The target was the archaeal large ribosomal subunit protein uL23.

Target sequence: MKRTIILEKVKATEKVVRQIETENVLVFVVDRSISKPEIKKEVENVFDVEVQKVRTHTSKNKKIAYVKLKPEFVAADVATKLGVI

Starting nanobody, numbered sequentially along the chain: QVQLVETGGGLVQPGGSLRLSCTASGFTVSNKFMNWVRQAPGKGLEWLSLINPLDGSTSYADSVKGRFTISRDNAKNTLYLQMNSLQPDDTAVYFCARVSFTRDSPSAAGAKHWGQGTQVTVSS

Co-folded model of the target and the binder:
């Protein structure tokens, strides 16, 4: 049985915008049970990109994923299409 | 094996309407950022519309906003472009495509996966 992974976009604060533009990173909220490999696979599938690295920070109820794209992909373009910036 | 097939083009008078269809195989349309783009004779590709797979939201180029509507039918794995109030300047080959986010100067269509196009001609 395949589980559904929901990638929730994050409000575009000044810090988030800087990370997108300077670090080539997308930021999502996911369910805290979702692993780094699962996040990588879902992002690559939805956006047709290649992920270089996933970092996560877990709060009480949610997990924040910082998804760095490989250099040939542009996170800022993804964020624009998502309406985050 | 990814394929996209556009249909529904044709000849229409100014002020008329057409509905374009894009049937996909090899992937699920609702899971991808999908575009409509067009290429008028002797011109480059022009982005028209986008549908976001995460929340279903849509966006449009200013040139078609209010006249064109992107939609999809997940049961048929098909993307649509409803075109109203067509004018001669809308004459073009219309393509559906998956969005590309590559750095190497991708067109609005992103050349990775798209069909052969369907001709729309608006002429009195």
């Amino acid at each position: 049985m395949k589980r559904t992974i929901i990638l929730e976009k994050v409000k575009a604060t000044e810090k988030v915008v800087r990370q997108i533009e300077t670090e080539n990173v997308l930021v999502f909220v996911v369910d805290r049970s979702i692993s780094k490999p699962e996040i990588k696979k879902e992002v690559e599938n939805v956006f047709d990109v290649e992920v270089q690295k996933v970092r996560t920070h877990t709060s009480k109820n949610k997990k924040i994923a910082y998804v760095k794209l490989k250099p040939e992909f542009v996170a800022a373009d993804v964020a624009t299409k998502l309406g985050v910036i | 094996q990814v394929q996209l097939v556009e249909t529904g083009g044709g000849l229409v008078q100014p002020g008329g309407s057409l509905r374009l269809s894009c049937t996909a195989s090899g992937f699920t349309v609702s899971n991808k950022f999908m575009n409509w783009v067009r290429q008028a004779p002797g011109k480059g590709l022009e982005w028209l519309s986008l549908i976001n797979p995460l929340d279903g939201s849509t966006s449009y180029a200013d040139s078609v906003k209010g006249r064109f509507t992107i939609s999809r039918d997940n049961a048929k794995n098909t993307l649509y472009l409803q075109m109203n109030s067509l004018q001669p300047d809308d004459t073009a080959v219309y393509f559906c495509a998956r969005v590309s986010f590559t750095r190497d100067s991708p067109s609005a269509a992103g050349a990775k996966h798209w069909g052969q196009g369907t001709q729309v001609t608006v002429s009195s």

All structures and effects reported here were predicted by computation, not measured.

Modelling of Val99Pro/Thr102Ser indicated improved binding, and this mutant became the working design. In the binder's CDR3, Ser102 lay against target Phe73 as threonine had, while Pro99 gave up valine's marginal contacts with target Asp48 and Lys81. Binder Lys32 also lost a hydrogen bond to target Asn45, so the contacts did not explain the gain.

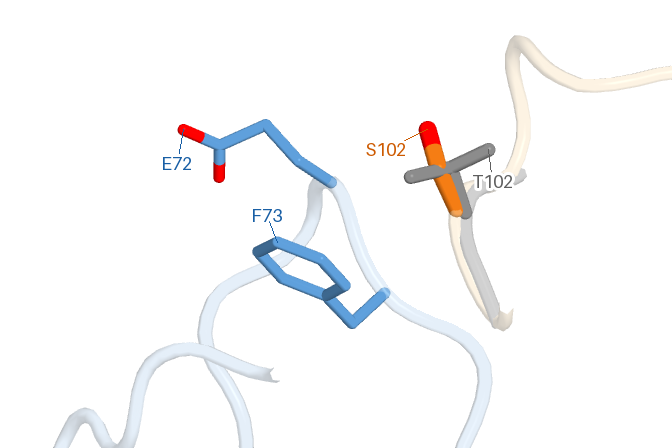
Thr102Ser, with the old side chain in gray, the new one in orange, and target Glu72 and Phe73 in blue. These views use one predicted model apiece and draw its polar contacts as dashes; the text follows the consensus of the predictions, so the two can differ.

If Lys32Asn/Leu50Trp/Phe101Ile were made, binding would be expected to suffer severely, and the mutant was discarded. It could not be placed reliably on the target. In the working design, Lys32 formed a salt bridge with target Asp48, Leu50 touched target Lys81, and Phe101 lay among target Val49, Asp77, Val78 and Lys81. Neutral asparagine could not supply that salt bridge, but any of the substitutions may have been responsible.

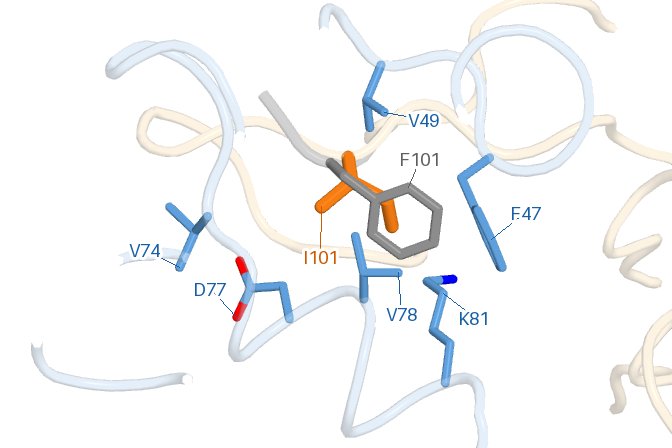
Phe101Ile with target Phe47, Val49, Val74, Asp77, Val78 and Lys81.

With Leu54Val/Asp55Glu/Phe101Val, the interaction was predicted to be strongly disfavoured, and the working design was retained. Again no dependable complex emerged. Besides shrinking residue 101, the mutant altered two contact residues in CDR2: Leu54, which had rested on target Leu7 and Leu82, and Asp55, which had paired with target Lys9.

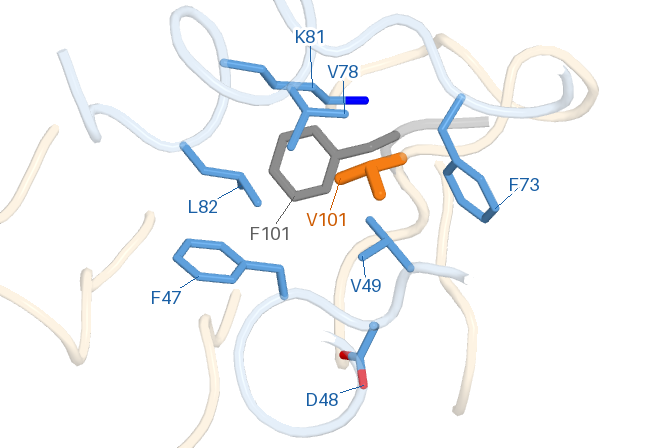
Phe101Val with target Phe47, Val49, Phe73, Val78, Lys81 and Leu82.

The Phe101Val/Lys112Asn mutant was dropped, as it was predicted to bind less well. Val101 preserved the backbone hydrogen bond to target Val74 and the contacts with target Asp77, Val78 and Lys81, but no longer reached target Val49. Asn112 only grazed target Asp48, where lysine had made no lasting contact. Binder Pro99 gained target Lys81, while binder Ser102 left target Phe73. Looser packing around residues 101 and 102 may have contributed.

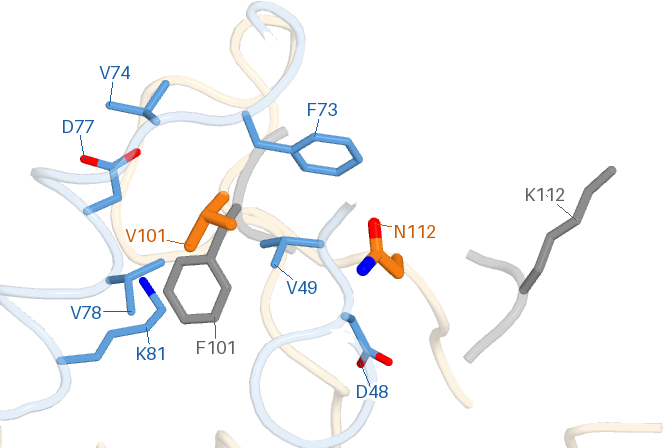
Phe101Val/Lys112Asn with target Asp48, Val49, Phe73, Val74, Asp77, Val78 and Lys81.

When Asn31Arg/Asn52Ser/Phe101Val was modelled, the complex was stabilized, and all three substitutions were carried forward. In CDR1, Arg31 replaced a faint contact with target Val46 by a salt bridge to target Glu42. Ser52 lost the marginal contacts of asparagine, and Val101 settled against target Phe73, Val78 and Leu82, without the backbone bond to target Val74. Binder Phe33 shifted from target Lys81 to Val46 and Val84, and binder Lys32 regained its lost hydrogen bond. Since Val101 had also appeared in two poorer mutants, the new salt bridge was a plausible source of the gain, although it was not tested alone.

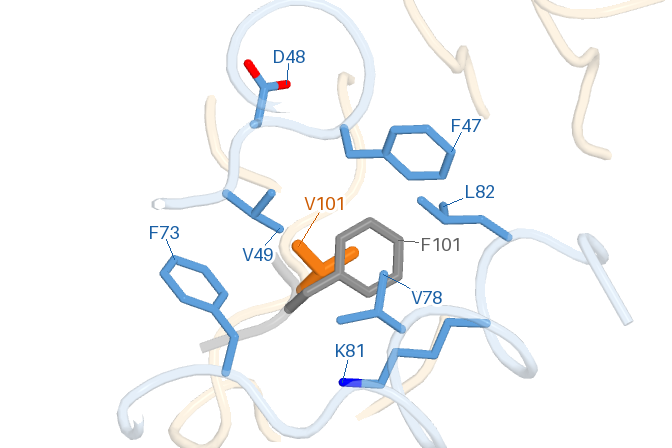
Phe101Val among target Phe47, Val49, Phe73, Val78, Lys81 and Leu82.

The prediction for Arg31Lys/Phe33Met/Val101Ile was greatly impaired binding, so the working design stood. Lys31 kept the positive charge but not the bridge to target Glu42, perhaps because lysine has a shorter reach than arginine. Met33 held target Phe47 and Leu82 but lost Val46 and Val84. Ile101 exchanged target Phe73 and Leu82 for Val49 and the backbone bond to Val74.

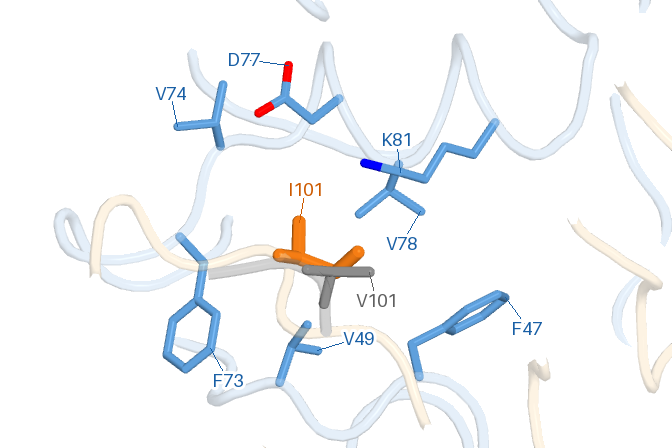
Val101Ile with target Phe47, Val49, Phe73, Val74 and Val78.

If Phe33Trp/Pro53Tyr/Arg103Phe were introduced, predicted binding would be severely compromised; the mutant was set aside. Its position on the target was unresolved. Phe33 had occupied a hydrophobic patch of target Val46, Phe47, Leu82 and Val84, with Pro53 at its edge, so larger rings may have crowded the site. Arg103 had hydrogen-bonded to the backbone of target Pro71 and Glu72, and phenylalanine offered no polar side chain there.

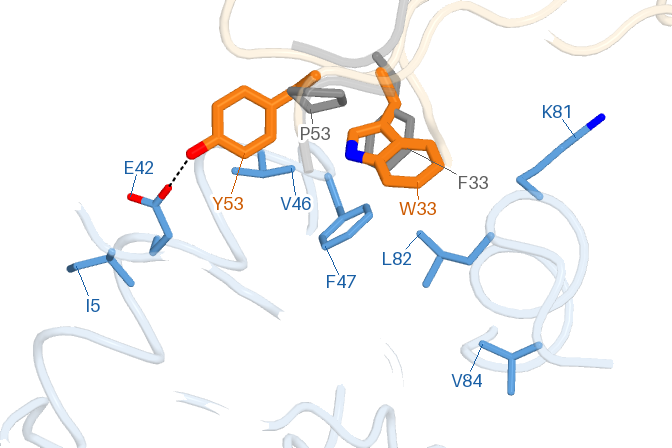
Phe33Trp/Pro53Tyr with target Ile5, Glu42, Val46, Phe47, Leu82 and Val84.

Under Arg31Glu/Ser102Thr/Ser105Gly, the computed interaction was heavily disfavoured, and none of the substitutions was kept. Reversing the charge at binder position 31 removed the bridge to target Glu42, and a new one to target Lys2 apparently did not compensate. Thr102 only brushed target Phe73, on which serine had rested, and Gly105 lost a slight contact with target Lys81.

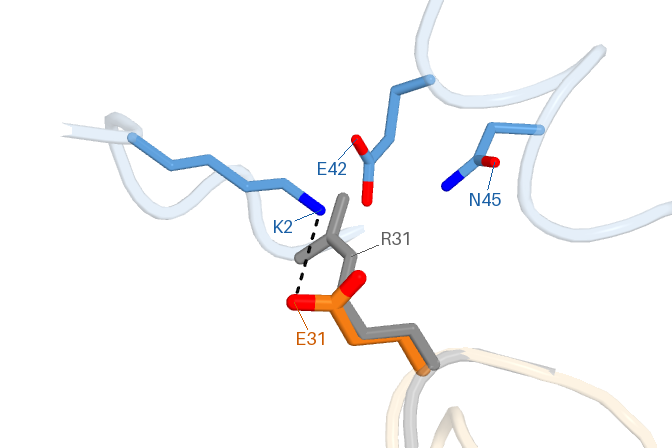
Arg31Glu with target Lys2, Glu42 and Asn45.

The Arg31Glu/Val101Phe/Ser102Thr mutant was rejected, with far weaker predicted binding. Glu31 formed no salt bridge this time and scarcely reached target Val46. Phe101 spread across target Phe47, Val49, Asp77, Val78 and Lys81, and Thr102 stayed on target Phe73, but binder Leu50 and Pro99 both lost target Leu82. Placing a negative charge near target Glu42 was a likely liability.

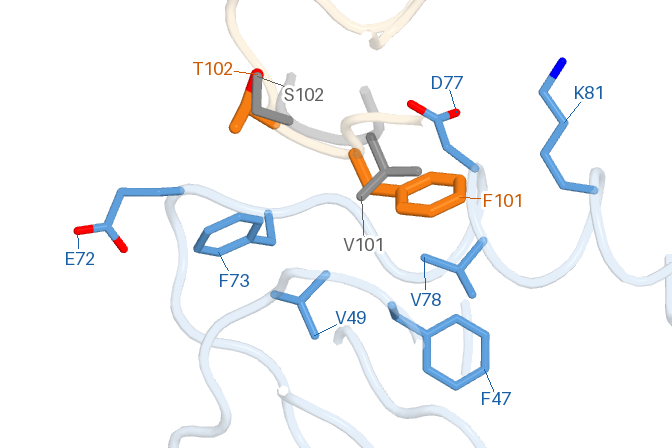
Val101Phe/Ser102Thr with target Phe47, Val49, Phe73, Asp77, Val78 and Lys81.

When Leu54Ile/Val101Phe/Ser102Thr was modelled, the complex was destabilized, and the working design was unchanged. Ile54 added target Phe47 and Leu82 to the existing contact with target Leu7, and Phe101 and Thr102 sat as in the preceding mutant. Binder Phe33, however, lost target Val46 and Val84. The decline was smaller than with Glu31, consistent with a benefit from keeping Arg31, although position 54 differed too.

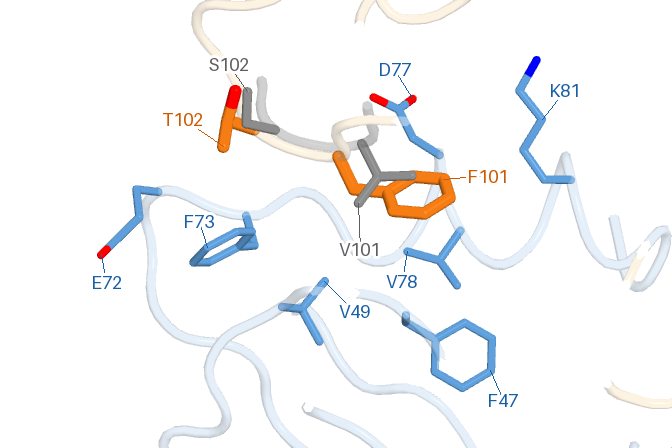
Val101Phe/Ser102Thr beside target Phe47, Val49, Glu72, Phe73, Val78 and Lys81.

Modelling of Phe33Leu/Val101Phe/Ser102Thr indicated impaired binding, and it was not adopted. Of the hydrophobic patch that Phe33 had covered, Leu33 retained only target Phe47. Phe101 again reached target Val49, while binder Leu50 and Pro99 lost target Leu82. Restoring the original residues at 101 and 102 had thus not helped alongside any of three different substitutions, despite the broad contacts of the ring.

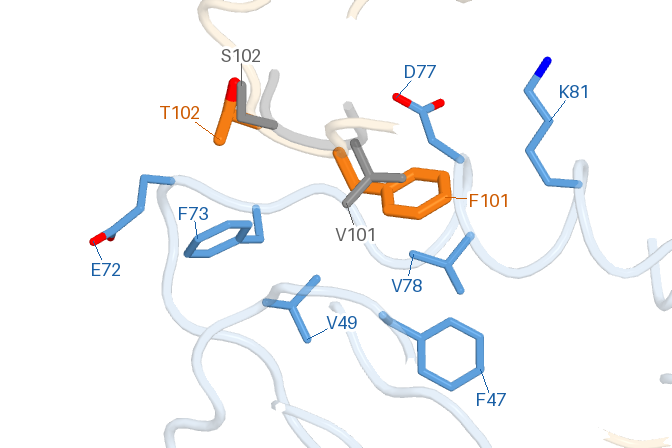
Val101Phe/Ser102Thr and target Phe47, Val49, Phe73, Asp77, Val78 and Lys81.

If Phe33Ile were made alone, binding would be expected to fall sharply, so the working design kept Phe33. No trustworthy arrangement of the two chains was obtained. In this background, the smaller, branched side chain may have been unable to replace the ring against target Val46, Phe47, Leu82 and Val84.

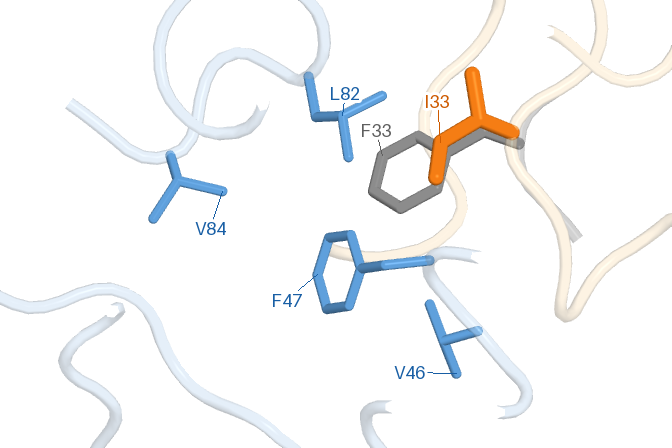
Phe33Ile with target Val46, Phe47, Leu82 and Val84.

With Pro53Tyr alone, the interaction was predicted to be strongly disfavoured, and proline was retained. The mutant had no well-defined position on the target. Because Pro53 had only skimmed target Val46, the bulk of tyrosine or the loss of proline's restraint on CDR2 seemed a likelier cause than a missing contact.

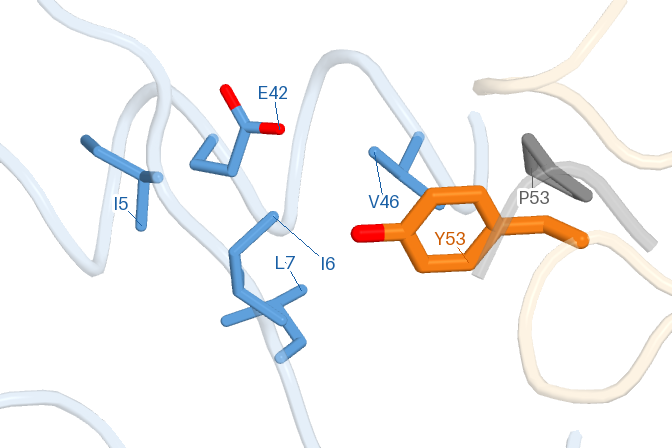
Pro53Tyr with target Ile5, Ile6, Leu7, Glu42 and Val46.

The Ala109Thr mutant was predicted to bind better and became the working design. Neither alanine nor threonine at this CDR3 position touched the target consistently. Elsewhere, binder Phe33 and Leu50 regained target Lys81 and binder Pro53 settled on target Val46, while Phe33 left target Val46 and Val84 and binder Lys32 lost a hydrogen bond to target Asn45. The benefit was presumably indirect, perhaps arising from the shape of the loop.

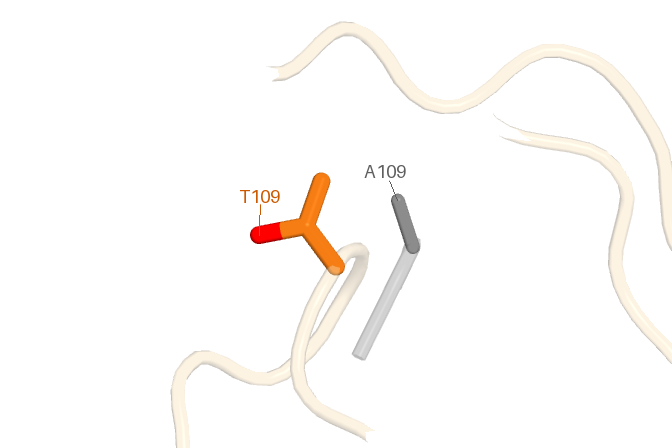
Ala109Thr, with no target residue near enough to be drawn.

When Phe33Ile/Ser100Gly/Ser107Gly was modelled, the complex was greatly destabilized, and the mutant was discarded. Its contacts could not be assigned with confidence. Phe33 had lain on target Phe47, Lys81 and Leu82, Ser100 had grazed target Lys81, and Ser107 had hydrogen-bonded to target Asp77 and, through its backbone, to target Lys81. Glycine removed the hydroxyl at 107, and two glycines may also have made CDR3 too flexible.

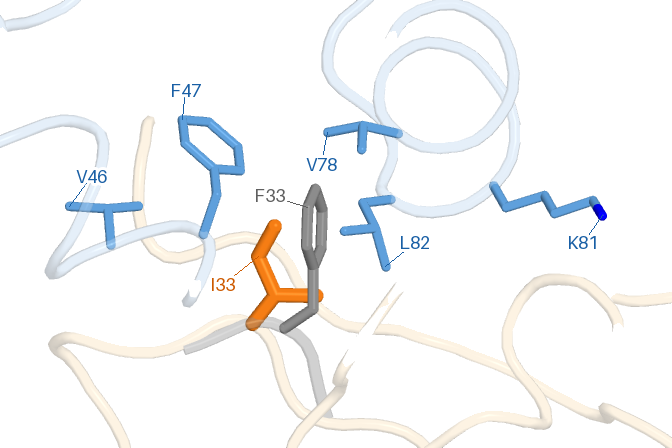
Phe33Ile with target Val46, Phe47, Val78, Lys81 and Leu82.

The prediction for Phe33Ile/Ala108Pro/Lys112Asn was improved binding, and all three substitutions were kept. Ile33 held target Phe47 and Lys81 but lost Leu82. Pro108 lightly touched target Lys81, whereas alanine had made no stable contact, and Asn112 engaged target Asp48 less than lysine had. Binder Ser107 also lost its backbone bond to target Lys81, so the contacts did not account for the gain. Proline may have stiffened CDR3 in a shape compatible with Ile33, but its effect was not isolated.

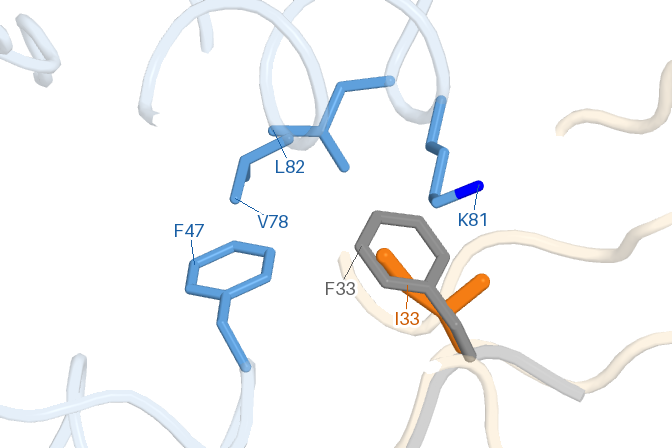
Phe33Ile with target Phe47, Val78, Lys81 and Leu82.

This mutant was the best design overall, with a confidently modelled interface and far better predicted binding than the starting nanobody. It carried Asn31Arg/Phe33Ile/Asn52Ser/Val99Pro/Phe101Val/Thr102Ser/Ala108Pro/Ala109Thr/Lys112Asn.

Final sequence: QVQLVETGGGLVQPGGSLRLSCTASGFTVSRKIMNWVRQAPGKGLEWLSLISPLDGSTSYADSVKGRFTISRDNAKNTLYLQMNSLQPDDTAVYFCARPSVSRDSPSPTGANHWGQGTQVTVSS

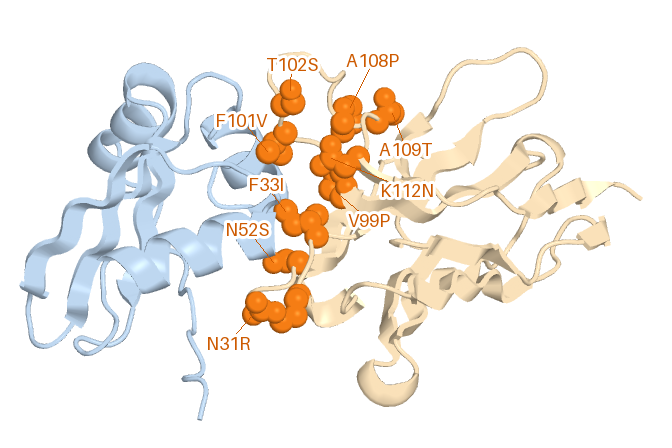
The final complex, with the target in pale blue, the binder in pale orange, and side chains that differ from the start as orange spheres.

Taken together, the predictions favoured a binder that combined hydrophobic packing with complementary charges. Nonpolar binder residues Ile33, Leu50, Pro53, Leu54, Pro99 and Val101 covered a target surface built around Val46, Phe47, Val78, Lys81 and Leu82. Binder Arg31 paired with target Glu42, binder Lys32 and Arg98 with target Asp48, and binder Asp55 with target Lys9. In CDR3, Val101 and Arg103 hydrogen-bonded to the target backbone from Pro71 to Val74, and binder Ser107 to target Asp77. Most of these roles were inferred from contacts; the only gain traced to a single substitution came from Thr109, which made no direct contact.

The predictions argued against tyrosine at binder position 53 and, in combined mutants, against glutamate or lysine at 31, isoleucine at 101 and added glycines in CDR3. The best hydrophobic residue at 33 and 101 depended on context. Valine at 101 was favoured once Arg31 and Ser52 accompanied it, and isoleucine at 33 only together with Pro108 and Asn112 in the Thr109 background; otherwise, designs with phenylalanine at 33 fared better.